# Nanobody variants against an archaeal glutamate 5-kinase

The surface that this nanobody covered on archaeal glutamate 5-kinase was mostly helical, with hydrophobic side chains lying among polar and charged ones. Every structure described here was computed, and every judgment about binding was drawn from those models without any measurement.

Target sequence: MTSNPKKTREELSGAKRIVVKIGTNCLTDENSKLDEKSIEKLADDLANLKENEKEVILVSSGAIGAGVGRLSLQKMPDNMESLQAASTVGQGALMRRYSENFEEYGLHVAQILLTQEDLTDPSRFQNFKNTIRILFKWGVIPIVNENDAVAVEEIRMGDNDPLSAFTASGAGADLLIMLTDVDGLHTGDPKKEKSAKPIRTVEKVTPGIEKLTEKTSGSDFGGMYTKVQAAKIATGEGIPVVVADAREVNVLKKILSGEEIGTLFLAQK

Starting nanobody: QLQLVESGGGLVQAGGSMRLSCAASRNIELYVMGWHRQAPGKQRELVAKILYFFPDYADSVKGRFTISRDNTKNTVYLQMNSLKVEDTAVYYCAAWRLSTGETYWGQGTQVTVSS

Backbone model:
Amino acid sequence: MTSNPKKTREELSGAKRIVVKIGTNCLTDENSKLDEKSIEKLADDLANLKENEKEVILVSSGAIGAGVGRLSLQKMPDNMESLQAASTVGQGALMRRYSENFEEYGLHVAQILLTQEDLTDPSRFQNFKNTIRILFKWGVIPIVNENDAVAVEEIRMGDNDPLSAFTASGAGADLLIMLTDVDGLHTGDPKKEKSAKPIRTVEKVTPGIEKLTEKTSGSDFGGMYTKVQAAKIATGEGIPVVVADAREVNVLKKILSGEEIGTLFLAQK
Amino acid sequence: QLQLVESGGGLVQAGGSMRLSCAASRNIELYVMGWHRQAPGKQRELVAKILYFFPDYADSVKGRFTISRDNTKNTVYLQMNSLKVEDTAVYYCAAWRLSTGETYWGQGTQVTVSS
Repeated sequence: MTSNPKKTREELSGAKRIVVKIGTNCLTDENSKLDEKSIEKLADDLANLKENEKEVILVSSGAIGAGVGRLSLQKMPDNMESLQAASTVGQGALMRRYSENFEEYGLHVAQILLTQEDLTDPSRFQNFKNTIRILFKWGVIPIVNENDAVAVEEIRMGDNDPLSAFTASGAGADLLIMLTDVDGLHTGDPKKEKSAKPIRTVEKVTPGIEKLTEKTSGSDFGGMYTKVQAAKIATGEGIPVVVADAREVNVLKKILSGEEIGTLFLAQK
Repeated sequence: QLQLVESGGGLVQAGGSMRLSCAASRNIELYVMGWHRQAPGKQRELVAKILYFFPDYADSVKGRFTISRDNTKNTVYLQMNSLKVEDTAVYYCAAWRLSTGETYWGQGTQVTVSS
């Protein structure tokens, strides 16, 4: 059964509570330094949603890279302890920049640091839900990131795509938007294949869709495999997902107006 | 109601291996699946859990036990290698749904490790 893509996209305007995930490549330059213009654009886009009475949560990446850049390390560390330490420096820098940009709009931000263990513990997960509810009541923007300082080696450091899906579920979000460096899922890697075509709507994440991301193993694809896995999680909880390019002008506004940018993953029953 | 049925327990020599299975009555794709154990006179403790494809293990079993899931069979597994007498316990399968907070338990399967 094929849904009407234009009508389905137009229904996104009704989303009230929105989780926005931003990837590391969108927050830092090639030297791992924070990109001030990108952070400012993100804050402007999110503040616009708040002005239109949306409830927003930001799931942020980039703490390890930001720490490497701030400390001027010669290379990305290759051991867990150094990566965890870099993330603590970077997390502070990120939160300072977010706070400064949102204050220009009279908006307050809150820092929430989680591990996957916190999300799998019913009492900790309930505490997280309660905290989000109160922050929304106060009009504060929660900014969620992984707590890299205490994350165990088996937890994927810096991979916040699954975290954004779990955050959306816990917060009771109406929509998850994952911002990256490509305009959604394609039939192949658009950086390597001229015949690659954008996929504007995915009705269900099937093994075929999953294999599409595996067969295009070119990693340049903005880490699309983990984004499709996150979409599978969120849509399975009844939450639609849009994957889009962070560089698109007014990207969040365009998505909520029903423009066919990026890839829309339809919510499952 | 989600029903969980464990199987695969029994007697095994120290140093040996055993695989536990937990069959679910419904699709488990959206559940945190886990294994807990309770030795005689002890409190029930988490052994391993898996959120989607992300496993987590108790320190006492890390490197020896592997949790996995097969969503097409609605089954979660616990592969136990290099078993020790201290691993003797009743092992329980558990499931927890993120969206509702509901928790379900199996009835348990006995694992006995002899020296």

Numbering runs sequentially along each chain, not by an antibody scheme, and all residues named from 116 upward belong to the target. At the start, the binder's CDR1 lay against target Lys232 and Gly236, and its CDR2 reached from Gln116 across to Ile233. CDR3 met Pro122, Phe125, Phe166 and Glu237, and all three loops touched Thr120. Each trial was made on the best design up to that point, called the working design, and compared with it.

## Trial 1

Phenylalanine went in place of Ser99, a CDR3 residue that hydrogen-bonded to target Glu237. The predicted effect was negative, and the replacement was dropped. The variant could not be placed reliably on the target, but a phenyl ring cannot donate that hydrogen bond and may also have been too bulky.

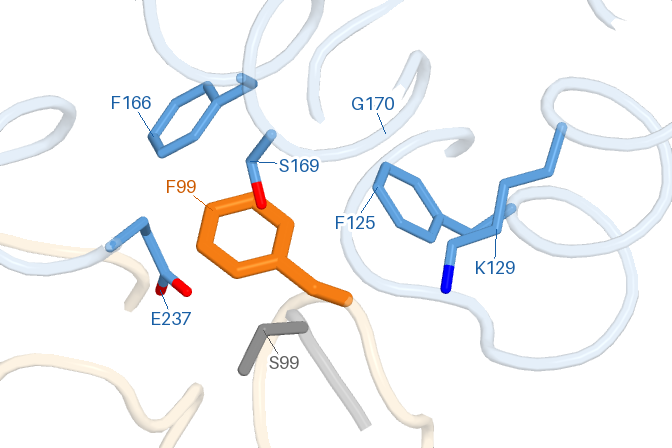
Phenylalanine (orange) in place of Ser99 (gray), with the variant laid onto the earlier design's pose near target Lys129, Phe166 and Glu237 (blue). Here and below, any dashes link polar atoms that lie close in one sampled model; a bond that most other predictions lack is treated as absent in the text.

## Trial 2

In CDR2, glutamine was put in place of Tyr52, which rested against target Ile233. By the model, this variant was less likely to bind, so tyrosine stayed. No dependable binding arrangement emerged; a flexible polar amide was probably a poor substitute for a broad ring on a hydrophobic side chain.

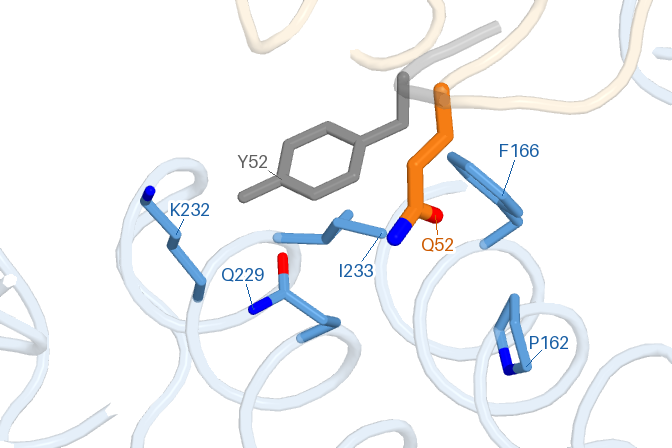
Glutamine in place of Tyr52, with target Pro162, Phe166, Gln229 and Ile233.

## Trial 3

Valine was tried in place of Pro55, a CDR2 residue with no consistent hold on the target. The modelled interface improved, and Val55 entered the working design. The valine only grazed target Gln116, which hardly explains the gain. Proline restricts the backbone, so removing it may have let the loop settle more comfortably.

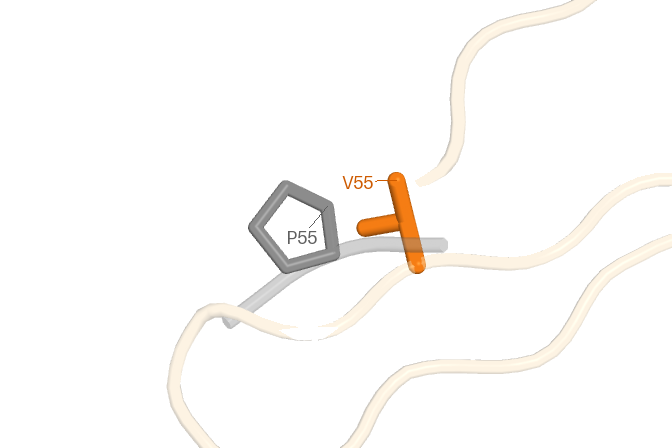
Valine in place of Pro55, with no target residue near enough to be drawn.

## Trial 4

This trial combined valine in place of Phe54, which lay against target Gln116 from CDR2, with serine in place of Thr100, a CDR3 residue lacking any lasting contact. The pair was predicted to be deleterious and was set aside. Val54 still met Gln116, and Ser100 remained unengaged. Losing the large aromatic surface is a plausible cause, although the two replacements were not tested apart.

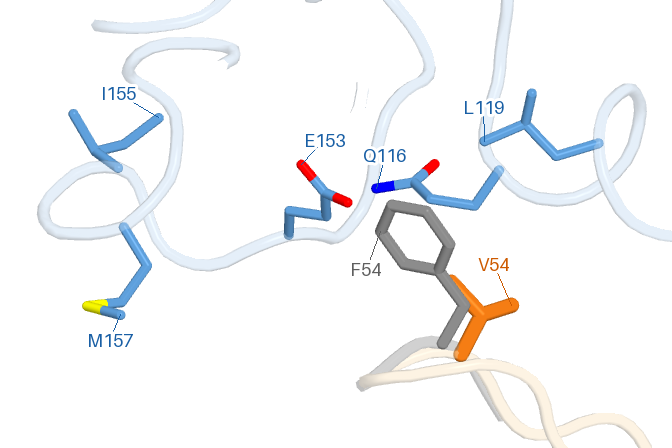
Valine in place of Phe54, with target Gln116, Leu119, Ile155 and Met157.

## Trial 5

Phenylalanine was put in place of Leu98, the CDR3 side chain nestled against target Phe125 and Phe166. The predicted effect was neutral, and leucine was retained. The new ring touched the same target residues, suggesting that this aromatic patch accepted either hydrophobic side chain and offered little reward for extra size.

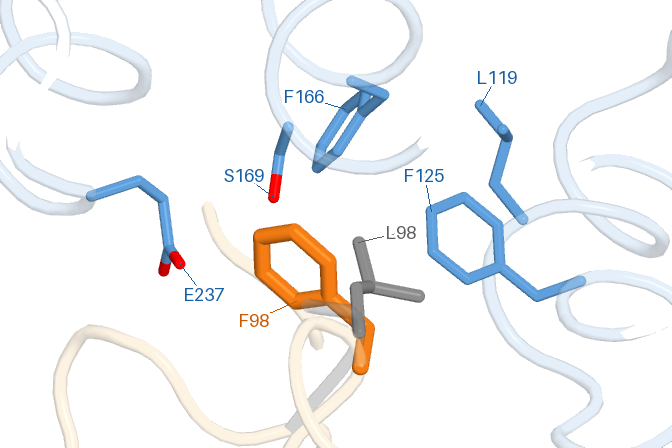
Phenylalanine in place of Leu98, with target Leu119, Phe125 and Phe166.

## Trial 6

Isoleucine went in place of Leu51, and aspartate in place of Ser99. The CDR2 leucine had contacted target Thr120 and Phe166, while the serine hydrogen-bonded to Glu237. Together the replacements were expected to reduce affinity greatly, and neither was kept. The model gave no trustworthy placement. Repulsion between Asp99 and Glu237 seems likely, but the β-branched isoleucine could also have fitted poorly.

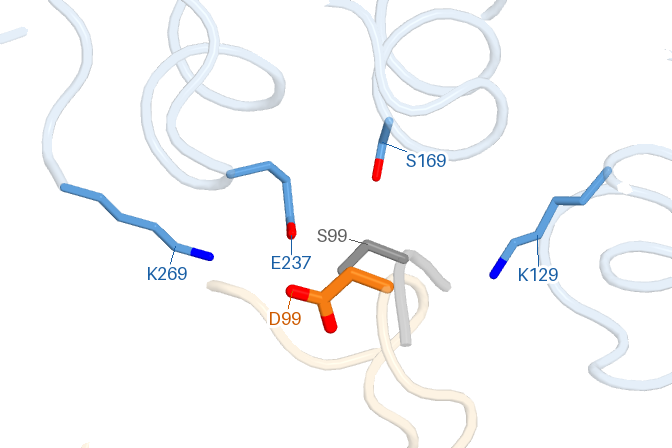
Aspartate in place of Ser99, with target Lys129, Ser169 and Glu237.

## Trial 7

Tryptophan was tried in place of Tyr52, which in the working design touched target Pro162, Phe166, Gln229 and Ile233. Predicted binding was about the same, so tyrosine remained. The indole kept those contacts except for Pro162. Taken with the glutamine result, this suggested that an aromatic face mattered more here than the tyrosine hydroxyl.

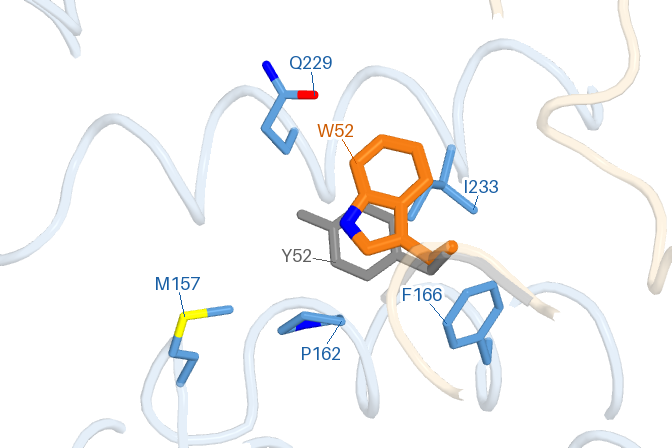
Tryptophan in place of Tyr52, with target Pro162, Phe166, Gln229 and Ile233.

## Trial 8

Asparagine went in place of Val55, which made only glancing contact with target Gln116. The replacement was predicted to be neutral, and valine stayed. Asparagine brushed Gln116 just as lightly. Since polar and hydrophobic side chains served about equally, the earlier gain probably came from removing proline.

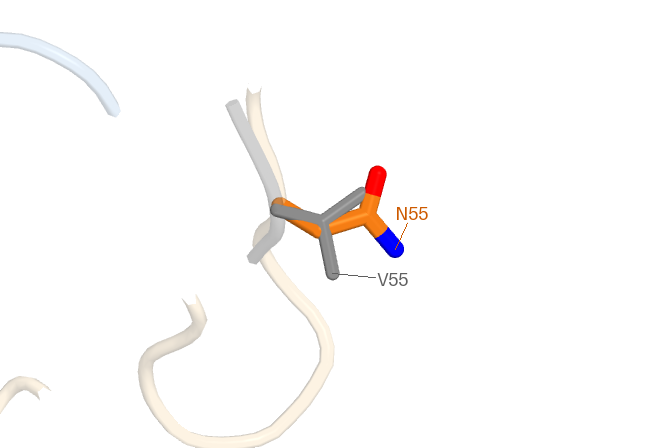
Asparagine in place of Val55, with no target residue close enough to appear.

## Trial 9

In CDR3, leucine was put in place of Trp96, whose indole spread over target Thr120, Pro122 and Phe125. The modelled interface deteriorated, and tryptophan was kept. Leu96 reached only Pro122, and binder Leu98 lost its contact with target Phe166. The ring may therefore have both covered the target and supported the neighbouring part of its own loop.

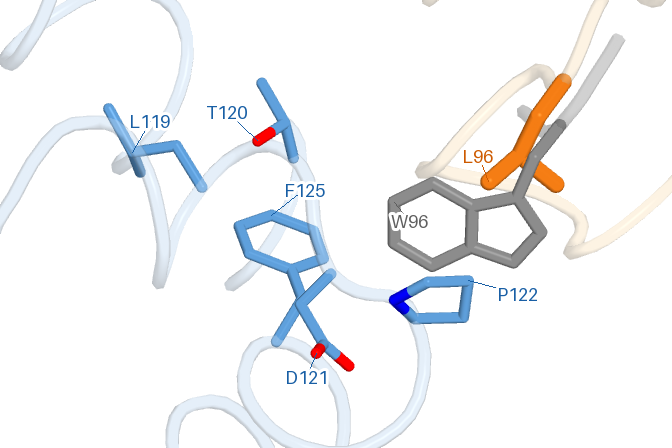
Leucine in place of Trp96, with target Thr120, Pro122 and Phe125.

## Trial 10

Arginine in place of Leu30 was paired with aspartate in place of Lys49. The CDR1 leucine had leaned on target Ile233 and Gly236, and the CDR2 lysine lay along Thr120, hydrogen-bonding to its side chain and backbone. The model made this variant less likely to bind, and it was discarded. Its position on the target was uncertain. Aspartate lacks lysine's reach and hydrogen-bond donors, and arginine may have crowded its site, so either could have been responsible.

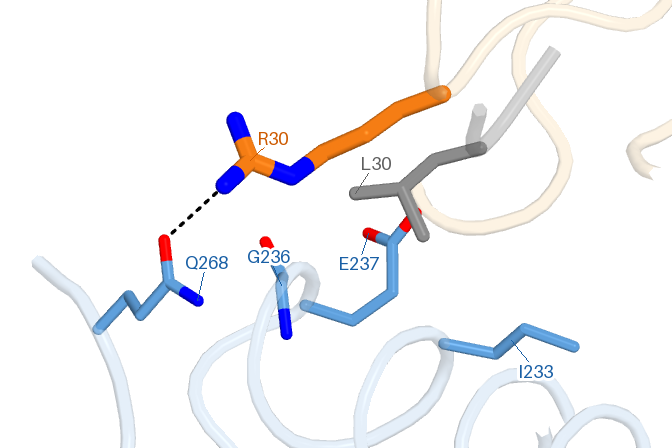
Arginine in place of Leu30, with target Ile233, Gly236 and Glu237.

## Trial 11

CDR2 received aspartate in place of Phe53 and alanine in place of Asp56; neither old residue had engaged the target consistently. The pair was predicted to be beneficial, and both were carried forward. Asp53 just reached target Arg156, while Ala56 made no regular contact. Elsewhere, binder Lys49 gained a salt bridge to target Glu117, and binder Trp96 came against Asp121. Attraction to the arginine or a small shift of the loop may have helped, but neither replacement can be credited alone.

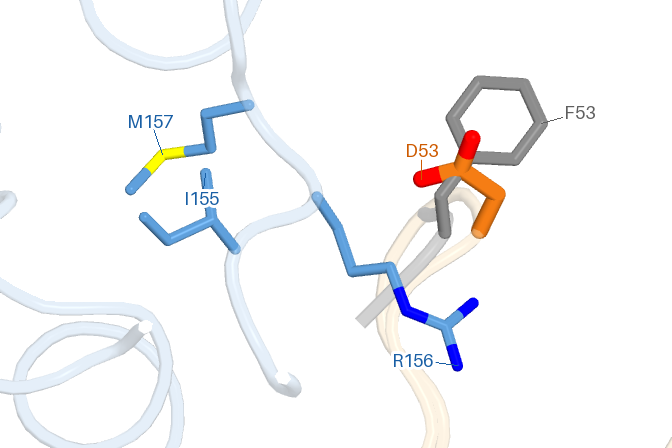
Aspartate in place of Phe53, with target Ile155, Arg156 and Met157.

## Trial 12

Arginine in place of Leu30 was now combined with aspartate in place of Phe54. At this stage the leucine touched target Ile233, Gly236 and Glu237, and the phenylalanine touched Gln116, Arg156 and Met157. The predicted effect was strongly negative, leaving the working design unchanged. There was no reliable complex to inspect. Arg30 had appeared in both unfavorable pairs involving this position, which made it suspect, but exchanging a contacting ring for a small carboxylate could have been costly by itself.

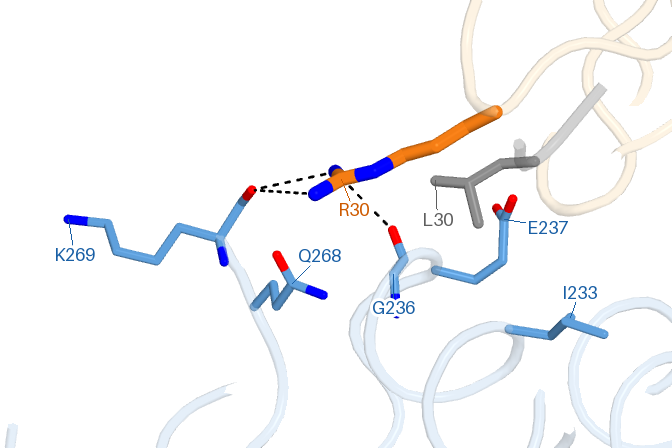
Arginine in place of Leu30, with target Ile233, Gly236, Glu237, Gln268 and Lys269.

## Trial 13

Leucine went in place of Arg97, a CDR3 residue that by then formed a salt bridge with target Glu237. This was expected to reduce affinity, so arginine stayed. Leu97 only skimmed the glutamate. The lost charge pair is the simplest explanation, since a hydrocarbon side chain offers a carboxylate no polar partner.

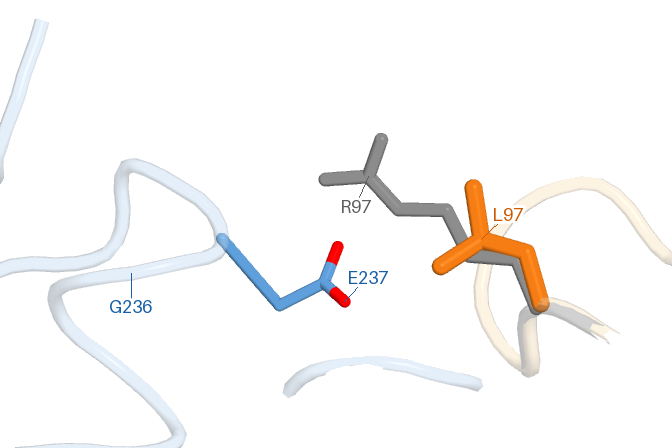
Leucine in place of Arg97, with target Gly236 and Glu237.

## Trial 14

Serine was put in place of Leu30, which still lay against target Ile233, Gly236 and Glu237. By the model, the variant was more likely to bind, and it became the working design. Ser30 sat against Glu237 and hydrogen-bonded to it, while binder Tyr52 lost contact with Ile233. A small hydroxyl beside the carboxylate apparently outweighed the hydrophobic contact given up.

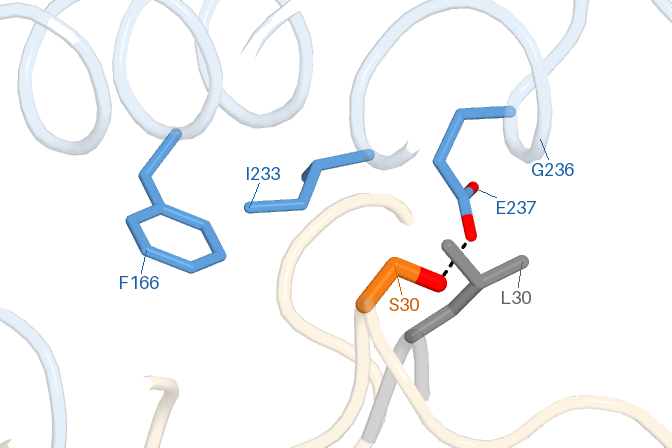
Serine in place of Leu30, with target Ile233, Gly236 and Glu237.

## Trial 15

Phenylalanine was tried in place of Trp96, which now covered target Thr120, Asp121, Pro122 and Phe125. The predicted effect was neutral, and tryptophan remained. Phe96 held on to Pro122 and Phe125 only. Because leucine had lost Phe125 as well and fared worse, an aromatic ring spanning those two residues seemed to be what counted.

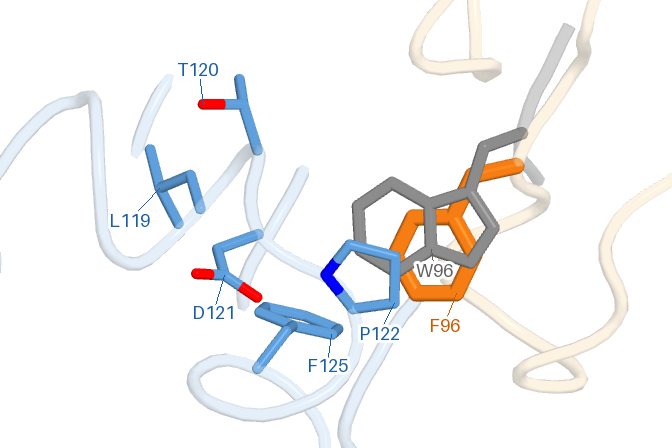
Phenylalanine in place of Trp96, with target Thr120, Asp121, Pro122 and Phe125.

## The final design

The best design overall came from trial 14 and was, by the model, far more likely to bind than the start. It carried serine in place of Leu30, aspartate in place of Phe53, valine in place of Pro55 and alanine in place of Asp56. Its interface was predicted with confidence.

Final sequence: QLQLVESGGGLVQAGGSMRLSCAASRNIESYVMGWHRQAPGKQRELVAKILYDFVAYADSVKGRFTISRDNTKNTVYLQMNSLKVEDTAVYYCAAWRLSTGETYWGQGTQVTVSS

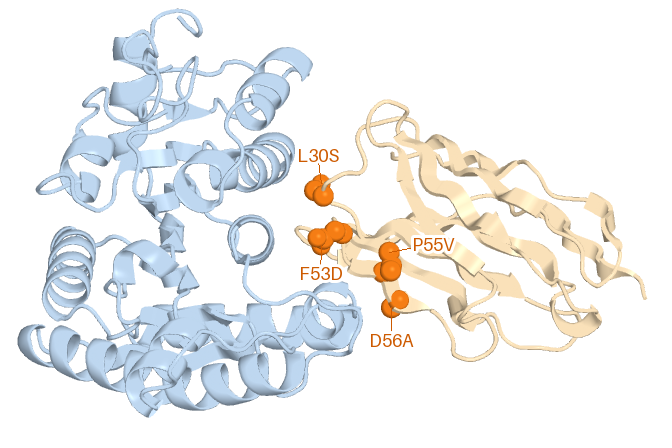
The whole final complex, with the target pale blue, the binder pale orange and the side chains that differ from the start as orange spheres.

## What this target wants from a binder

The predictions favored hydrophobic cover for target Pro122, Phe125, Pro162 and Phe166. On the binder, that meant tryptophan or phenylalanine at 96, tyrosine or tryptophan at 52, and leucine or phenylalanine at 98. In each case the larger option brought no clear advantage.

Around target Glu237, they favored hydrogen-bond donors and positive charge: small serines at binder positions 30 and 99, and arginine at 97. In the final model, binder Lys49 also engaged Glu117 and Thr120, Leu51 met Thr120 and Phe166, and Phe54 met Gln116 and Thr120, although none was varied alone. The salt bridge from binder Glu29 to Lys232 went untested. At the edge of the interface, the predictions preferred valine or asparagine to proline at 55, and favored Asp53 and Ala56 as a pair.

By the same predictions, the replacements to avoid were glutamine at 52, leucine at 96 or 97, and phenylalanine at 99, each of which removed a contacting ring or a partner for Glu237. Arginine at 30, isoleucine at 51, valine at 54, serine at 100 and aspartate at 49, 54 or 99 appeared only in unfavorable pairs, so the case against each remained less certain.